The target is a pectinesterase inhibitor domain-containing protein from rosids.

Target sequence: MRSKIFTFLLLSLVFPHYMFHQPLIFVNGDMKLIQETCKNTKYYDLCVSSLKTNATSTKTDTKGLALIMIGVGMANATATSSYLSSQLLSTAPNDPTMKKVLRECADKYGYAANALQDSVQDLATESYDYAYMHVMGASDYPNACRNAFRRYPGLAYPSELARREDGLKHICDVVLGMIDHLGL

Starting nanobody, numbered sequentially along its chain: QVQLVESGGGLVQAGGSLRLSCAASGSDFSIALMGWYRQAPGKQRELVAVIDRDGKTIYADSVEGRSTISSDNAKNTVYLQLSSLKPEDTAVYYCNAIVRRLGGRRGYAGYWGQGTQVTVSS

All structures and binding changes described here are computational predictions rather than experimental observations.

## Design 1: K56V

With K56V, the predicted interface is likely worse than that of the parent, the best design so far. The binder's Lys56, in CDR2, only grazes target Tyr130, yet the valine variant cannot be placed reliably on the target. So slight a contact does not explain the loss.

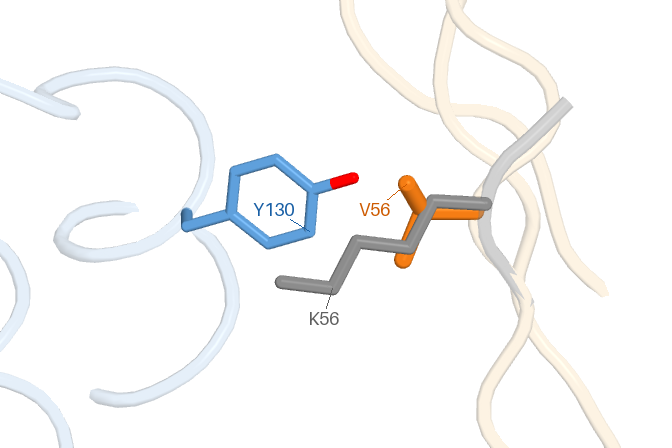
K56V laid onto the parent's pose near target Tyr130, with the old side chain gray, the new one orange and the target residue blue. Only one of the repeated predictions is pictured each time, with dashes for its possible hydrogen bonds; the text goes by what most predictions agree on, which may be fewer bonds.

## Design 2: L33M/N96D

L33M/N96D is predicted to make the nanobody bind worse. In the parent, Leu33 of CDR1 rests against target Asp129, Tyr130 and Met133, while Asn96 of CDR3 brushes target Met136. The variant has no dependable pose, and either mutation could be responsible.

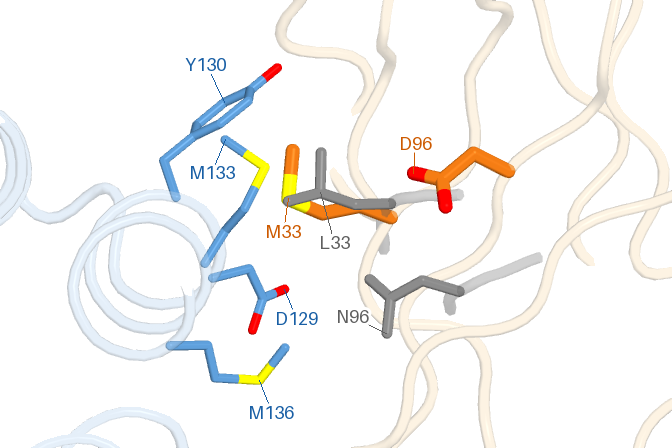
L33M/N96D with target Asp129, Tyr130, Met133 and Met136.

## Design 3: V50E/G107L

Here V50E/G107L is examined, and predicted binding is diminished. Val50 of CDR2 lies against target Met133, and Gly107 of CDR3 skims target Asp180 and Leu184. A carboxylate may suit the methionine surface poorly, but the variant's placement is uncertain and the added leucine could also matter.

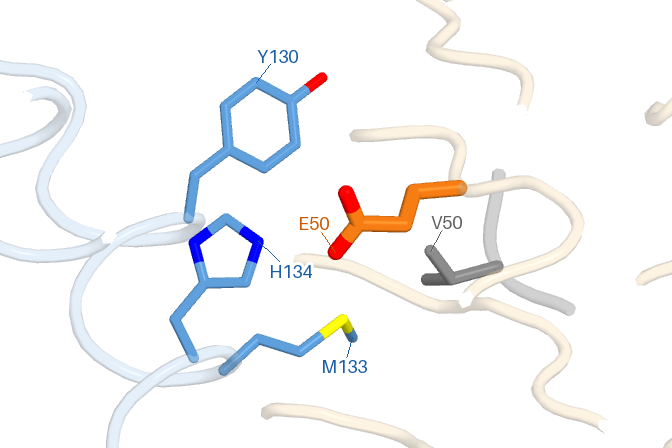
V50E with target Tyr130, Met133 and His134.

## Design 4: A32Y/R105D

In the A32Y/R105D variant, the binder's modelled hold on the target is weaker. Ala32 of CDR1 originally meets target Asp129, and Arg105 of CDR3 lightly touches target Asn40 and Asp180. Crowding by the tyrosine or repulsion between aspartates is plausible, though no reliable pose supports either. The starting nanobody remains the parent.

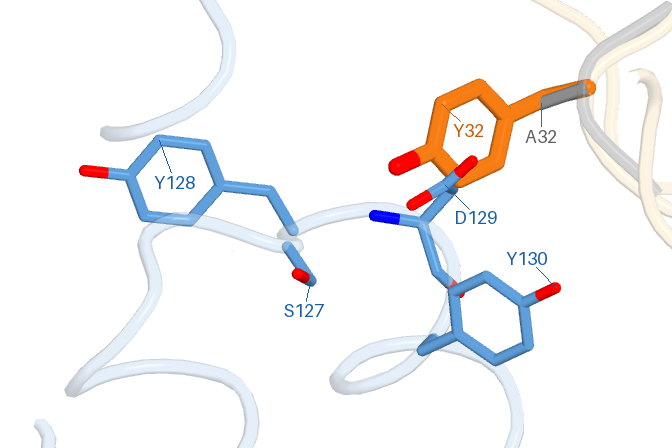
A32Y laid onto the parent's pose, with target Ser127, Tyr128, Asp129 and Tyr130.

## Design 5: A32L/Y108R

A32L/Y108R amounts to a large predicted improvement and becomes the parent. Leu32 contacts target Asp129, as the alanine did. In CDR3, Tyr108 lay against target Tyr128, Asp129, Tyr132 and Gly183. Arg108 keeps both aromatic neighbours, forms a salt bridge with Asp129, and hydrogen-bonds to the target backbone at Ile179, Asp180 and Leu182.

Arginine offers both positive charge and several hydrogen-bond donors, which seems to suit this acidic site, although its effect is not separated from that of Leu32. The binder's Arg105 and Arg106 also gain hydrogen bonds.

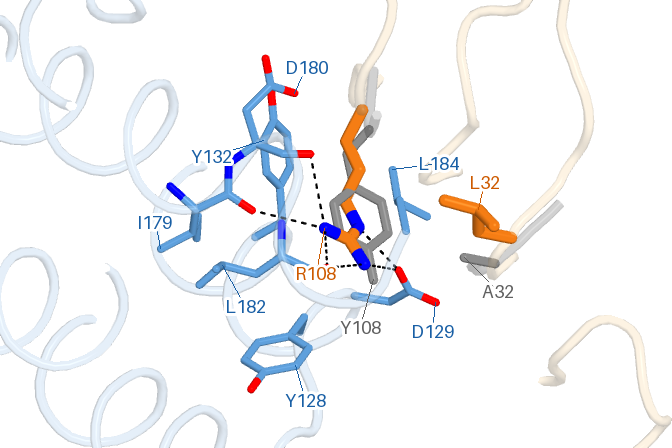
A32L/Y108R with target Tyr128, Asp129, Tyr132, Ile179, Asp180, Leu182 and Leu184.

## Design 6: I98L

Modelled in complex with the target, I98L is seemingly a weaker binder. This CDR3 residue keeps its contacts with target Tyr132 and Met133 and adds Asp129, but the binder's Arg108 loses a backbone-to-backbone hydrogen bond with target Asp180. Moving the side chain's branch point may disturb the seating of the loop. Ile98 stays.

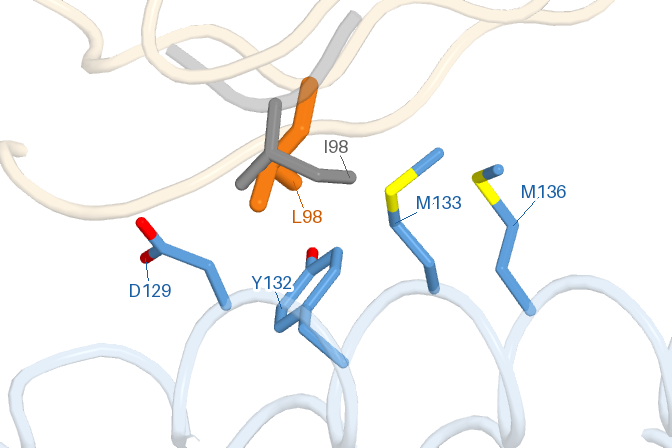
I98L with target Asp129, Tyr132, Met133 and Met136.

## Design 7: L32S/A109E

The computed interface of L32S/A109E is likely poorer than the parent's. Ser32 adds a hydrogen bond to target Asp129, while binder position 109 stays marginal to target Tyr132. However, the binder's Arg101 loses its salt bridge to target Asp180, and Arg105 and Arg108 lose hydrogen bonds. These CDR3 losses may outweigh the local gain.

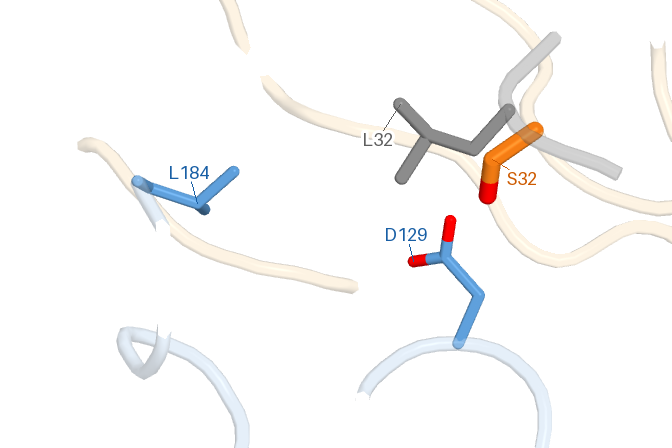
L32S with target Asp129 and Leu184.

## Design 8: L32V/G107D

L32V/G107D is expected to make the nanobody bind less well. Val32 still meets target Asp129, but Asp107 brings a negative charge close to target Asp180. The pose shifts, and the binder gains a salt bridge at Arg100 while losing one at Arg45. Repulsion is a reasonable explanation, though the mutations are not tested apart.

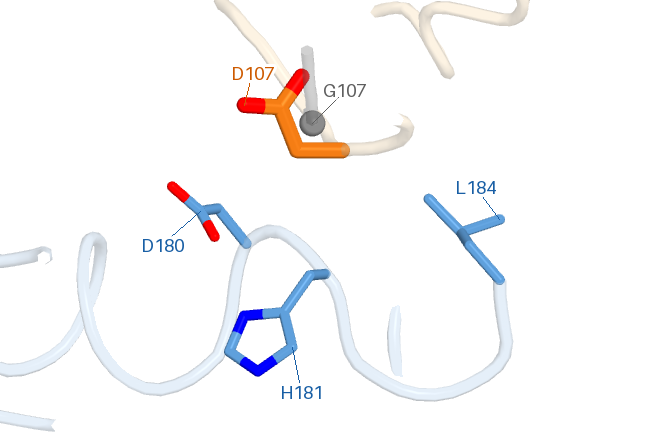
G107D with target Asp180, His181 and Leu184.

## Design 9: L33A/Y111G

The next mutations are L33A/Y111G, and predicted binding is greatly diminished. Alanine removes most of the side chain that contacts target Asp129, Tyr130 and Met133. The binder's Tyr111 only brushes target Met136, but glycine there could loosen CDR3. No trustworthy pose emerges to distinguish these possibilities.

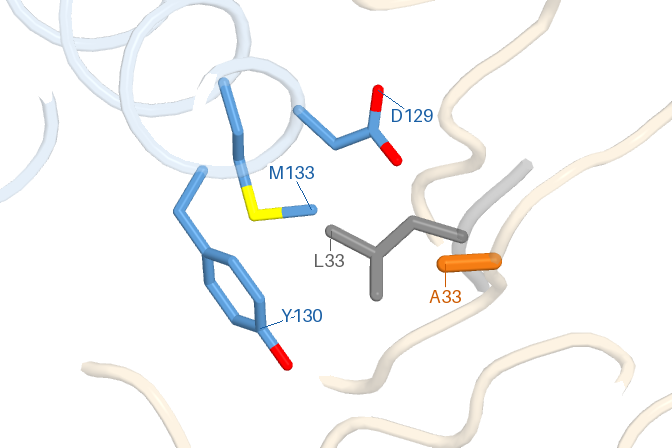
L33A laid onto the parent's pose, with target Asp129, Tyr130 and Met133.

## Design 10: L33I/R108K

In the L33I/R108K variant, the binder's predicted hold is essentially unchanged. In a different pose, Ile33 lies against target Tyr132 and Met133. The new lysine lacks arginine's hydrogen bonds to the target backbone but pairs with both Asp129 and Asp180. Conserving hydrophobic bulk and positive charge may be enough here. The parent is retained.

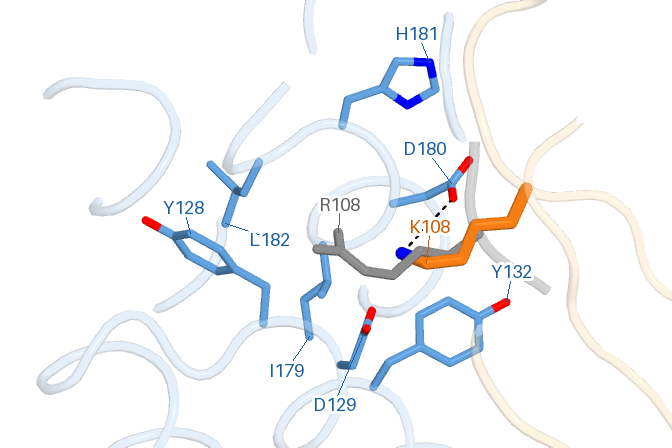
R108K with target Tyr128, Asp129, Tyr132 and Ile179 through Leu182.

## Design 11: V99T

V99T is a predicted improvement and is carried forward. Neither valine nor threonine at this CDR3 position makes a lasting target contact, so the effect is presumably indirect. The pose shifts, bringing framework Lys43 against target Asn147 and framework Gln44 against target Asn143 and Arg146. Other contacts lapse, including that of binder Leu33 with target Tyr130.

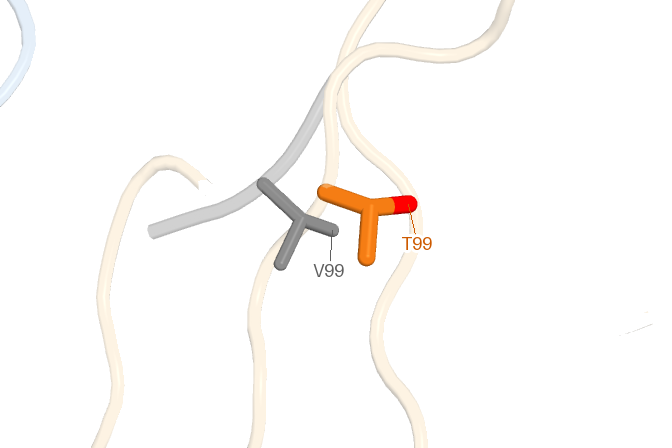
V99T, with no target residue near enough to be drawn.

## Design 12: I98Q/R108Y

Modelled with the target, I98Q/R108Y appears to be a far weaker binder. The parent's Ile98 nestles against target Tyr132 and Met136, and its Arg108 pairs with target Asp129. The variant makes the first site polar and removes the charge from the second, and its pose cannot be resolved. Both changes plausibly contribute.

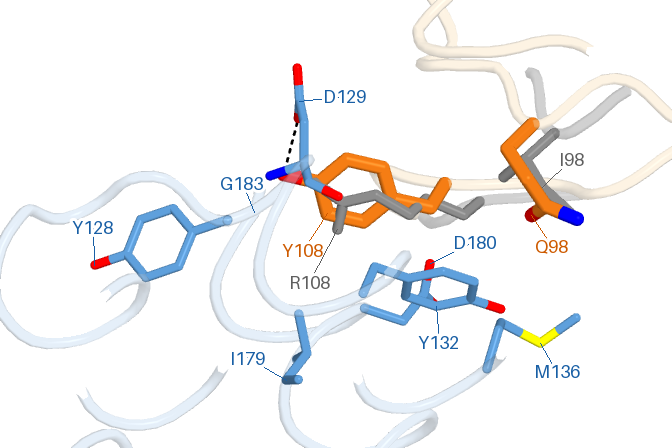
I98Q/R108Y with target Tyr128, Asp129, Tyr132, Met136, Ile179, Asp180 and Gly183.

## Design 13: G104V

With G104V, the predicted interface is likely much worse than the parent's. Neither residue steadily touches the target, yet the pose shifts and the framework contacts gained with V99T disappear. Glycine permits backbone angles that valine disfavors, so CDR3 may need it to keep its shape.

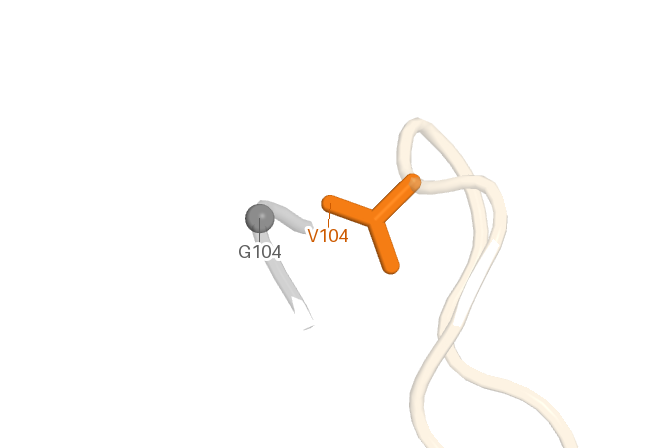
G104V, with the parent laid onto the new pose and no target residue within drawing range.

## Design 14: D52N/L102R

D52N/L102R is predicted to make the nanobody bind better, and this design becomes the parent. In CDR2, Asp52 only skirted target Tyr130 and Met133, whereas neutral Asn52 settles against Met133. Position 102 in CDR3 has no persistent contact before or after.

Elsewhere, the binder's Arg100 and Arg108 gain salt bridges to target Asp180, while some other contacts are lost. Both mutations make the binder more positive, which may suit this acidic region, but neither can be credited alone.

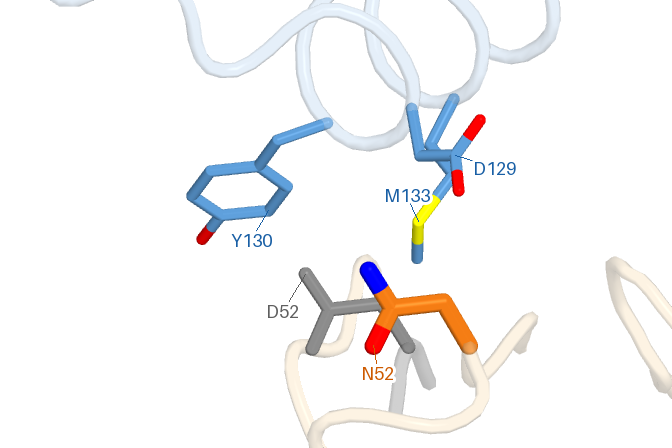
D52N with target Asp129, Tyr130 and Met133.

## Design 15: V50Y/Y59W

Here V50Y/Y59W is examined, and computed binding is about the same. Tyr50 keeps the contact with target Met133 and extends to Met136, while binder position 59 remains at the fringe of target Tyr141. The binder's Ile98 loses its own contact with Met136, among other exchanges, so gains and losses may cancel. Neither mutation is kept.

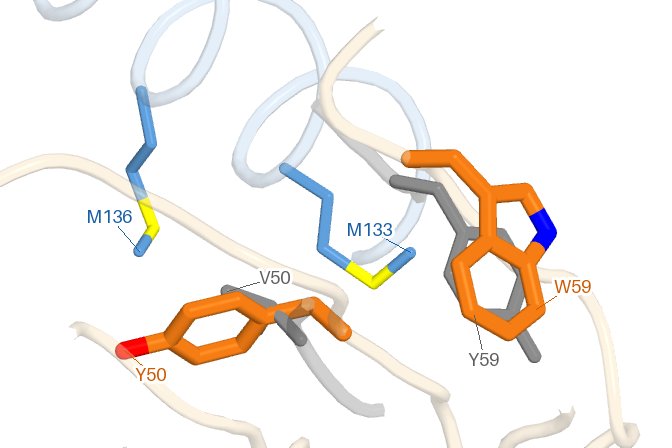
V50Y/Y59W with target Met133 and Met136.

## What the target wants

The best design carries A32L/D52N/V99T/L102R/Y108R and is predicted to bind far better than the starting nanobody, with a confidently modelled interface.

Final sequence: QVQLVESGGGLVQAGGSLRLSCAASGSDFSILLMGWYRQAPGKQRELVAVINRDGKTIYADSVEGRSTISSDNAKNTVYLQLSSLKPEDTAVYYCNAITRRRGGRRGRAGYWGQGTQVTVSS

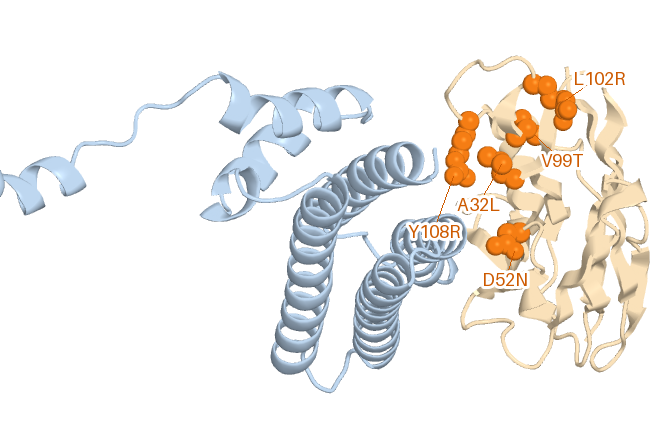
The whole final complex, with the target pale blue, the binder pale orange and side chains that differ from the start as orange spheres.

The predictions favor a positively charged CDR3 facing target Asp129 and Asp180. Arg108 bridges both, and Arg100 adds a salt bridge to Asp180. Lysine at binder position 108 is tolerated, at least alongside Ile33.

They also favor nonpolar side chains over target Tyr132, Met133 and Met136, a surface covered by the binder's Leu33, Val50, Ile58 and Ile98, with neutral Asn52 alongside. Shape appears to matter at position 98, where even leucine fares worse, while position 50 can accommodate tyrosine.

The framework extends the interface. Binder residues 42 to 45 meet the target helix from Asn143 to Arg150, and binder Asp61 pairs with target Lys108. Thr99 and Gly104 are favored in the binder despite lacking steady contacts, probably through loop shape.

The predictions discourage valine at binder position 104. With less certainty, because these mutations came in pairs, they also discourage trimming Leu33 to alanine, making position 98 polar, removing the charge at 108, and adding acidic residues to CDR3 or position 50.